# A three-helix minibinder against a Seminavis robusta transcription factor

The target was a transcription factor from Seminavis robusta, possibly a single domain of it: MSNPSRAQEPAIRLPPTISLCIDAQRQRFPGLLHMVLSRASSGIDPDTEAIVSFQDHGRAFRIHNQEQFCERVLPVLFLEAMSWNDFLEQLRRFGFRRLTNAGPDQGAFYHLHFSHHQPQLAEHIVYNETEIAPLDRPGPNLALIHPTP

The starting binder had 71 residues: SQEEEDERLIEELKEKAKKRFGKNIEKAKAVLKYLKALEKEADPDNRDLRIYIEALEKAIKELEKEAEEKQ

Computed backbone of the complex, before any changes:
Amino acid sequence: MSNPSRAQEPAIRLPPTISLCIDAQRQRFPGLLHMVLSRASSGIDPDTEAIVSFQDHGRAFRIHNQEQFCERVLPVLFLEAMSWNDFLEQLRRFGFRRLTNAGPDQGAFYHLHFSHHQPQLAEHIVYNETEIAPLDRPGPNLALIHPTP
Amino acid sequence: SQEEEDERLIEELKEKAKKRFGKNIEKAKAVLKYLKALEKEADPDNRDLRIYIEALEKAIKELEKEAEEKQ
Repeated sequence: MSNPSRAQEPAIRLPPTISLCIDAQRQRFPGLLHMVLSRASSGIDPDTEAIVSFQDHGRAFRIHNQEQFCERVLPVLFLEAMSWNDFLEQLRRFGFRRLTNAGPDQGAFYHLHFSHHQPQLAEHIVYNETEIAPLDRPGPNLALIHPTP
Repeated sequence: SQEEEDERLIEELKEKAKKRFGKNIEKAKAVLKYLKALEKEADPDNRDLRIYIEALEKAIKELEKEAEEKQ
């Protein structure tokens, strides 16, 4: 009756620390994504802003052009080869949602700890290897957040 | 040590980058240019970004050397 380590307990999913993971890309992805988006949304990188940017409220981001994202942005985020579907799976495992809410944020990507104006929160985004919620889900009503820079 | 762990991470990322960019070194160079722009614009001493940059630099150098040896 005792199988080793098949427990499906609610995970002890500690935030990544600098010293623990040999898969460096998993640990670096949320912070690197934030830097790319912040640069794009600041207006100094309009080519990238046309491909991917934060929503006005800063609590979600939108990929405007899938093909250009995969060609030009994805290689910055992940040094290994990655398809669009691979990227969506990574977002799902990091706990991002693609919002199904009706309105201006439908289709944007959201995570509680991913905010344009609070970059340090991205350090709390945890990669999950098991029991992952679907990507496409509703989220909080971000339309109540005033659009500000 | 922290330095030894960083070197392991850099080596692993270098190998992944070589697989990713092995047939298109010019794309790897474009990515490196972008990462260096991020580094100039980010807070000083961003360790995670430095690790990516160093790994990609080493990957490009090795790919260029391997391309020369095949000619």

Binder helix 1 lay along target Ala24, Gln25, Leu79 and Glu80. Helix 2 crossed target Pro75, Val76, Met35 and Arg39, and helix 3 met target Arg28 and Leu32. All structures and effects on binding described here came from prediction, not from laboratory tests. Each candidate was made from, and compared with, the baseline, the best design up to that point.

## The charged rim

The first candidate carried L9M and K16V in helix 1. Binder Leu9 had rested on target Ala24, and binder Lys16 had formed a salt bridge with target Glu80. The variant was predicted to bind about as strongly as the baseline and was not kept. Methionine held the same contact, while valine lay against target Cys21, Leu79 and Glu80, suggesting that nonpolar packing could replace the charge pair.

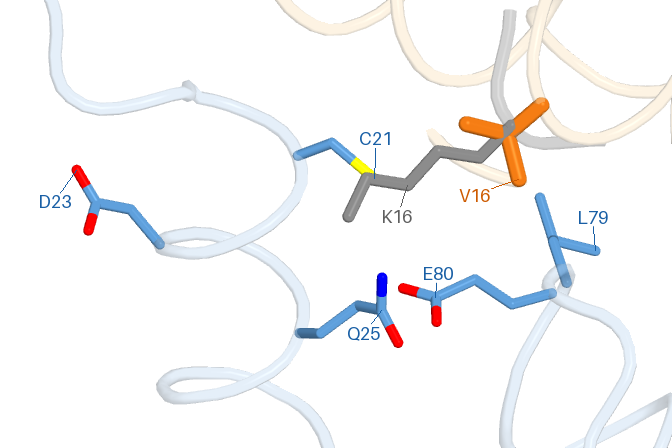
K16V beside target Cys21, Leu79 and Glu80, with the old side chain gray, the new one orange and target residues blue. Each close-up shows one of several predicted models, with close polar atoms joined by dashes; the text goes by what most predictions agree on, which may be fewer bonds.

E5Q altered a helix 1 residue with no steady target contact, and E41Q a helix 2 residue salt-bridged to target Arg39. After these changes, predicted affinity was about the same, and the baseline stood. Binder Gln5 stayed clear of the target and Gln41 still leaned on it at Arg39, so this salt bridge also seemed dispensable.

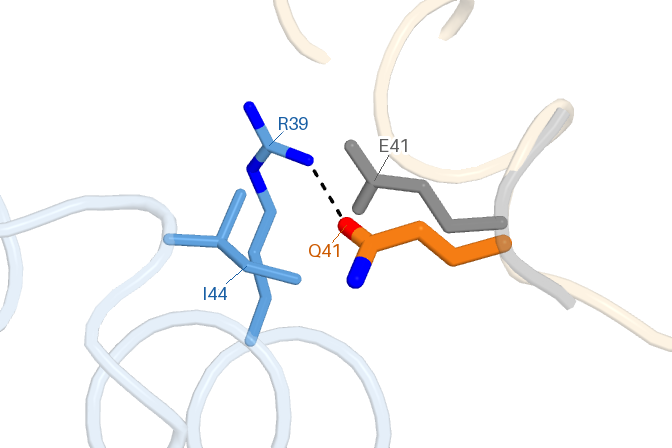
E41Q with target Arg39 and Ile44.

A17L and K27H came next. Binder Ala17 had touched target Leu79, while binder Lys27 lay on target Pro75 and bound Glu71 through a salt bridge and a backbone hydrogen bond. With both applied, modelled binding weakened greatly, and they were dropped. No reliable pose emerged, so crowding by leucine and the loss of lysine's charge and reach remained conjectures.

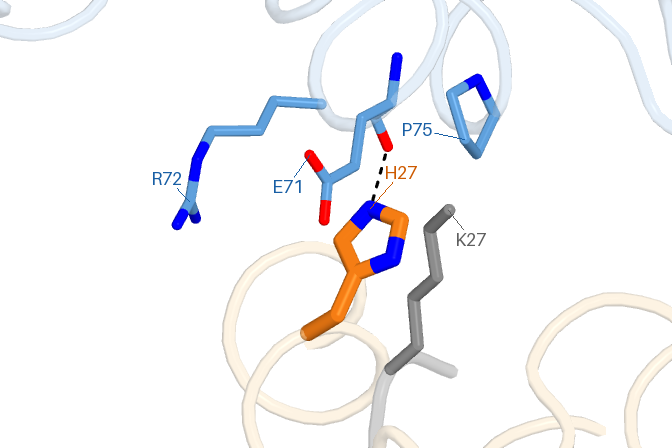
K27H with target Glu71, Arg72 and Pro75.

## Target Met35, Val36 and the neighbouring loop

K16N replaced the binder lysine paired with target Glu80, and L38F the helix 2 leucine seated on target Met35, Val36 and Arg39. Relative to the baseline, predicted binding deteriorated sharply, and neither was retained. Asparagine still touched target Glu80, but phenylalanine only grazed Val36, and binder Tyr34 lost its hydrogen bond to target Asp45. The rigid ring probably fitted poorly where leucine had sat.

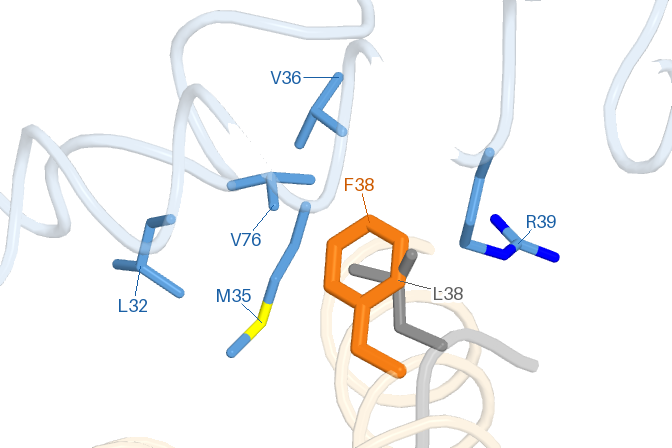
L38F among target Leu32, Met35, Val36 and Arg39.

R20H changed a helix 1 arginine spread over target Pro75, Leu79, Glu80 and Ala81, and A37E a helix 2 alanine that brushed target Arg39. This candidate was expected to bind less strongly than the baseline and was set aside. Histidine hydrogen-bonded to the backbone of target Ala81 but left Pro75, and glutamate hardly reached Arg39. Histidine's shorter reach may have mattered, though either change could have been responsible.

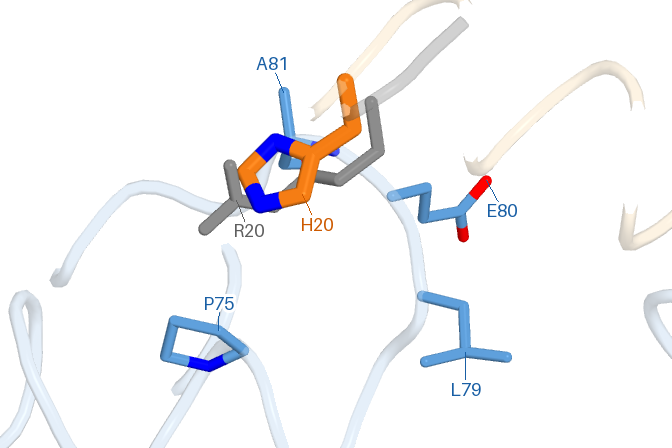
R20H with target Pro75, Leu79, Glu80 and Ala81.

L38E and E41D altered the binder leucine on target Met35, Val36 and Arg39 and the binder glutamate paired with that arginine. Afterwards, computed affinity was far lower, and the pair was discarded. The binder could not be placed reliably. Burying a carboxylate against nonpolar side chains is costly, which made L38E the likelier cause.

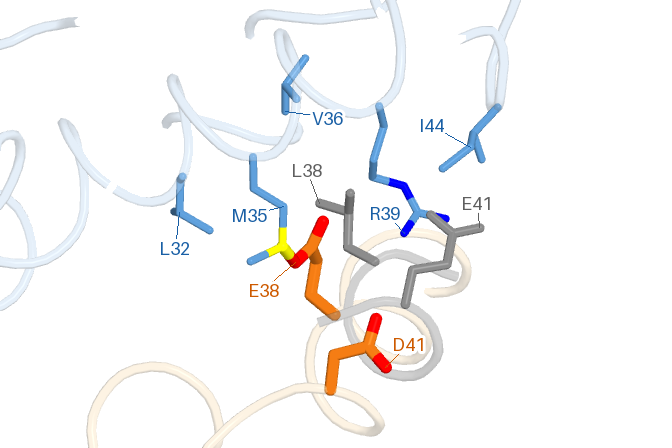
L38E and E41D with target Met35, Val36, Arg39 and Ile44.

L38Y replaced the same leucine, together with N46A in a binder loop that skimmed target Met35. Binding was projected to weaken greatly, so the baseline remained. The pose shifted: tyrosine lay on target Arg28, Gly31 and Leu32, alanine made no lasting contact, and binder Leu9 and Leu13 left target Ala24. Like phenylalanine, tyrosine seemed ill suited to leucine's seat.

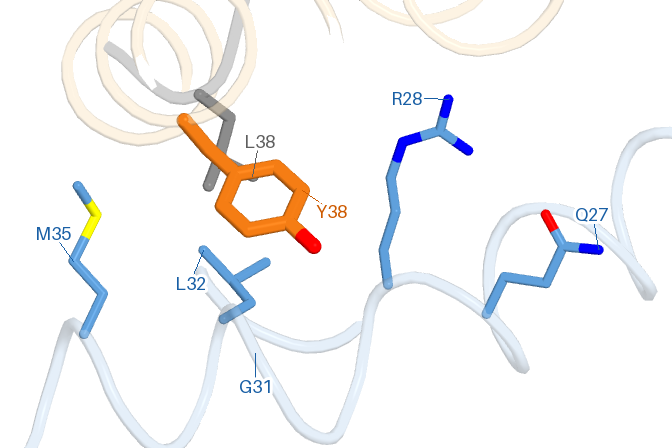
L38Y with target Arg28, Gly31 and Leu32, the old binder laid onto the new pose.

## Target Leu79 and its surroundings

A17K and L56E changed binder Ala17, which touched target Leu79, and Leu56 in helix 3, which just reached it. Predicted binding deteriorated severely, and both were rejected. Lysine still met target Leu79, glutamate had no stable contact, and binder Leu13 lost target Ala24 and Gln25. Charges beside a hydrophobic residue, or lysine's bulk, may have unsettled helix 1.

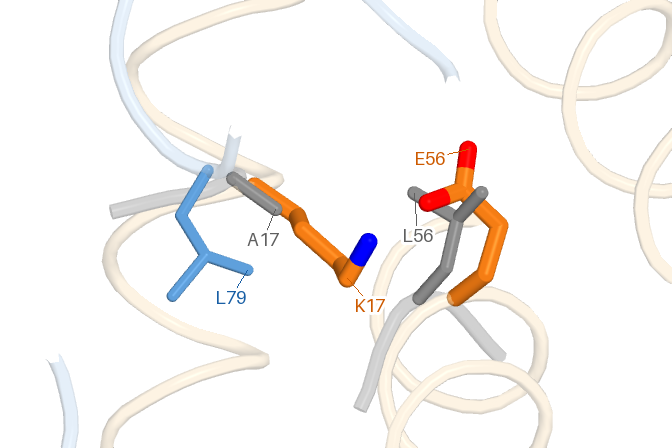
A17K and L56E around target Leu79.

E12P replaced a helix 1 glutamate without a regular target partner, and A17E the binder alanine on target Leu79. The variant was predicted to bind far less strongly and went no further. The pose moved, with proline on target Thr17 and glutamate scarcely meeting Leu79. Proline disrupts helices, but every larger residue at binder position 17 had accompanied a large loss, hinting at limited room.

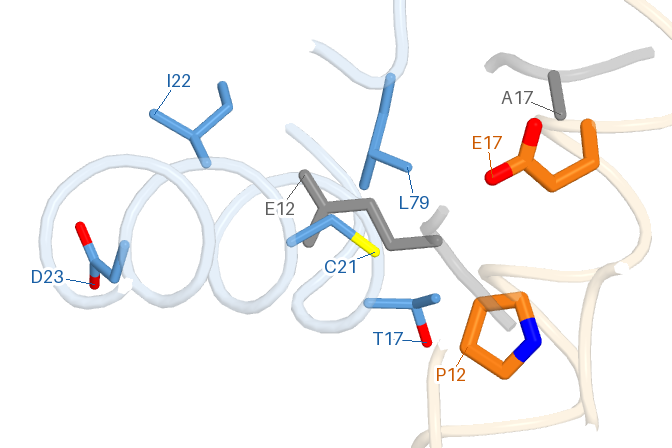
E12P and A17E with target Thr17, Cys21 and Leu79.

K16I exchanged the binder lysine paired with target Glu80, and L35Y a helix 2 leucine resting on target Val76. After these changes, predicted affinity was higher, and this candidate became the baseline. Isoleucine covered target Cys21, Leu79 and Glu80, while tyrosine lay on target Val76 and Leu79 and hydrogen-bonded to the Val76 backbone. Valine at binder position 16 had made similar contacts without a gain, which pointed toward tyrosine without isolating it.

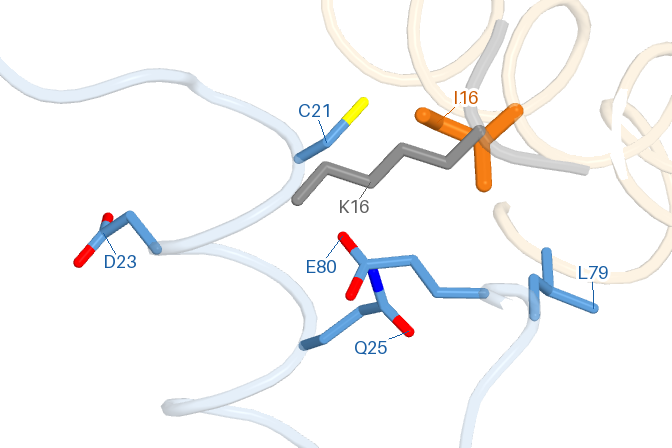
K16I with target Cys21, Leu79 and Glu80.

I16V shortened the binder isoleucine on target Cys21, Leu79 and Glu80, and Y52N replaced a helix 3 tyrosine on target Arg28 and Leu79. Modelled binding persisted essentially unchanged, and the baseline was kept. Valine lost target Cys21, while asparagine hydrogen-bonded to target Arg28, perhaps compensating for the ring's packing.

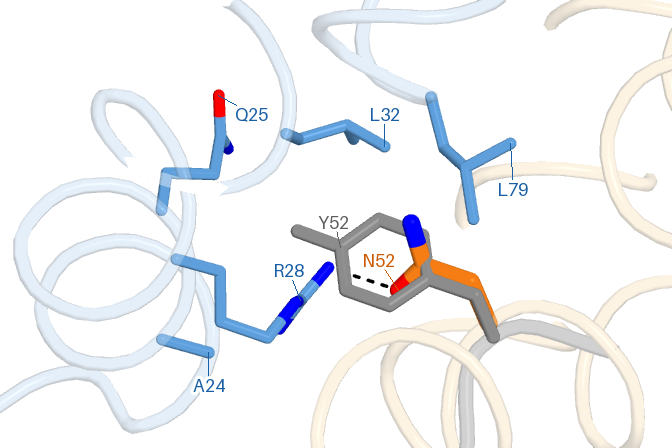
Y52N with target Arg28, Leu32 and Leu79.

I16V was also paired with L9M, where binder Leu9 now touched target Leu20 and Ala24. Relative to the baseline, expected binding stayed about level, and the pair was not adopted. Methionine kept only target Ala24, and valine again lost Cys21. Both positions apparently tolerated modest variation among nonpolar side chains.

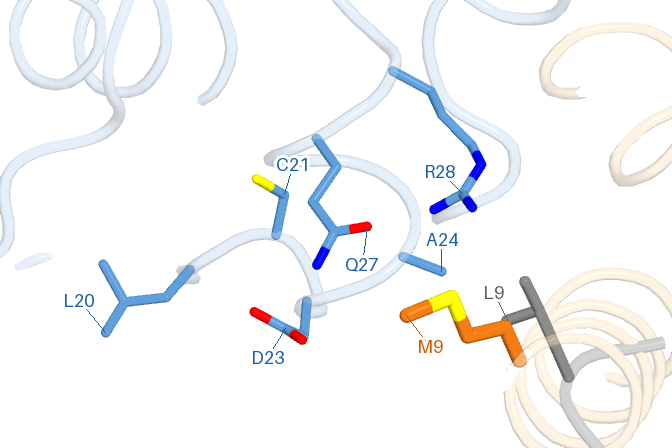
L9M with target Leu20, Cys21 and Ala24.

## The flanks of the hydrophobic patch

Y34M and A42V both lay in helix 2. Binder Tyr34 had covered target Val36 and Val76 and hydrogen-bonded to Asp45, while binder Ala42 only brushed target Met35. The variant was predicted to bind more strongly and became the baseline. Methionine kept only target Val76, valine reached Met35 and Arg39, and binder Leu56 settled on target Leu79. Fuller packing plausibly outweighed the lost hydrogen bond, though the changes were never separated.

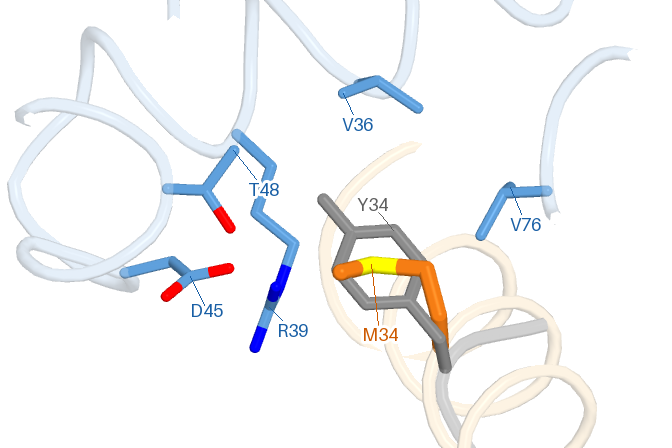
Y34M with target Val36, Asp45 and Val76.

L9W enlarged the binder leucine on target Cys21 and Ala24, and D48R reversed the helix 3 charge salt-bridged to target Arg28. Computed affinity was then lower, and neither was carried forward. Tryptophan touched target Leu20 and Ala24, and arginine hydrogen-bonded to target Gln27 and, through its backbone, to Arg28. Like charges replacing a salt bridge may have cost more than those bonds returned.

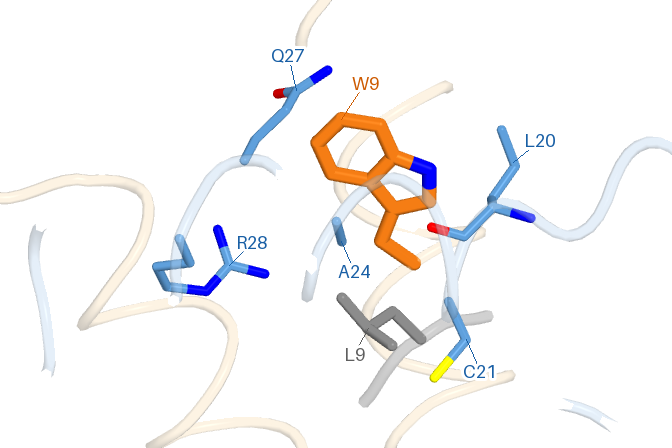
L9W with target Leu20, Cys21 and Ala24.

R20F removed a binder arginine now hydrogen-bonded to the target backbone from Phe78 to Glu80, and L56V shortened the binder leucine on target Leu79. Binding was expected to remain about the same, and the baseline held. Phenylalanine spread over target Pro75, Leu79, Glu80 and Ala81, while valine barely reached Leu79. Broad packing, including the Pro75 contact that histidine had lacked, may have offset the lost hydrogen bonds.

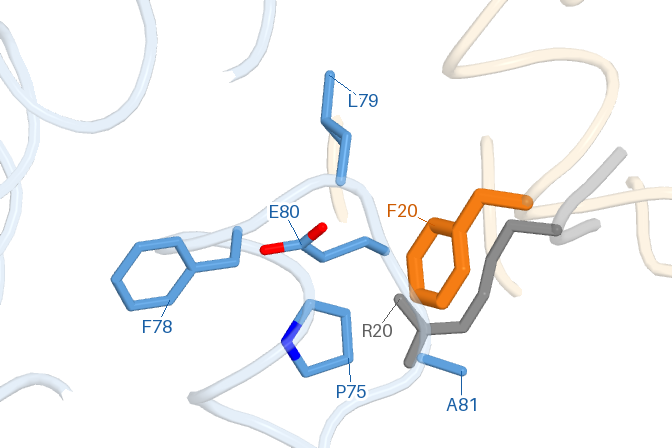
R20F with target Pro75, Leu79, Glu80 and Ala81.

M34V changed the binder methionine on target Val76, and E41K the binder glutamate that paired with target Arg39 and touched Ile44. Predicted binding deteriorated, and both were left out. Valine kept target Val76 and lysine lay against Arg39, but binder Val42, Leu49 and Leu56 lost contacts. Since neutral glutamine had been tolerated at position 41, repulsion was a likelier explanation than the missing salt bridge, though valine may have contributed.

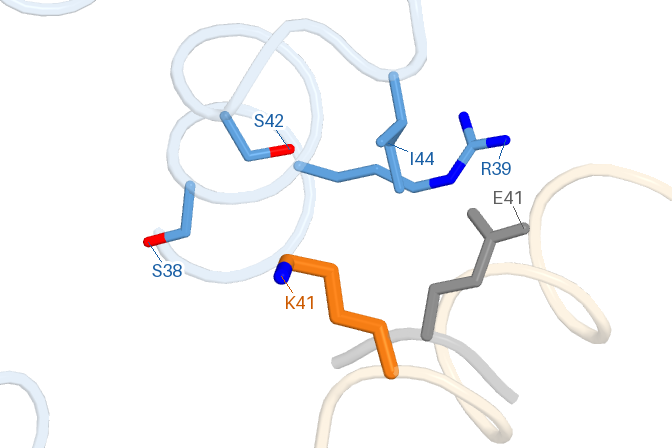
E41K with target Arg39 and Ile44.

## The interface as a whole

The best design carried K16I, Y34M, L35Y and A42V, had a confidently modelled interface, and was predicted to bind far better than the start: SQEEEDERLIEELKEIAKKRFGKNIEKAKAVLKMYKALEKEVDPDNRDLRIYIEALEKAIKELEKEAEEKQ

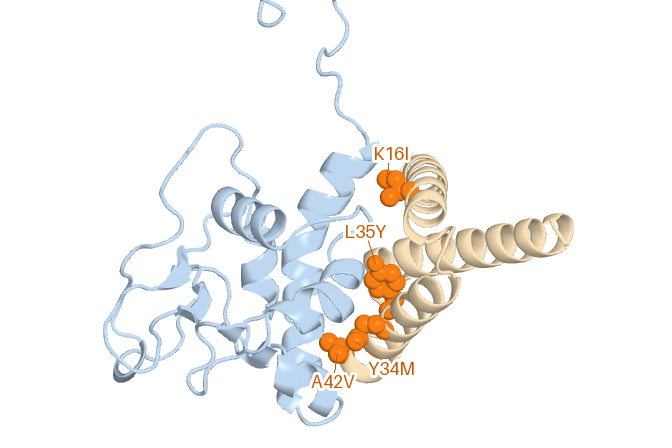
The final complex, with the target pale blue, the binder pale orange and the changed side chains as orange spheres.

Because changes came in pairs, each preference was an inference. The predictions favored a hydrophobic centre, with binder Leu38 and Val42 on target Met35 and Arg39, Val31 and Met34 on target Val76, and Tyr35 hydrogen-bonding to that valine's backbone. In helix 1 they favored aliphatic residues at positions 9 and 16, a small alanine at 17, and arginine or phenylalanine at 20 against the target's Leu79 loop. At the rim, they supported keeping binder Lys27 by target Glu71, Asp48 by target Arg28, and glutamate or glutamine at 41 by target Arg39. They disfavored rings or an acid at binder position 38, larger residues at 17, proline within helix 1, charge beside target Leu79 at position 56, and positive side chains at 41 or 48 facing the target's arginines.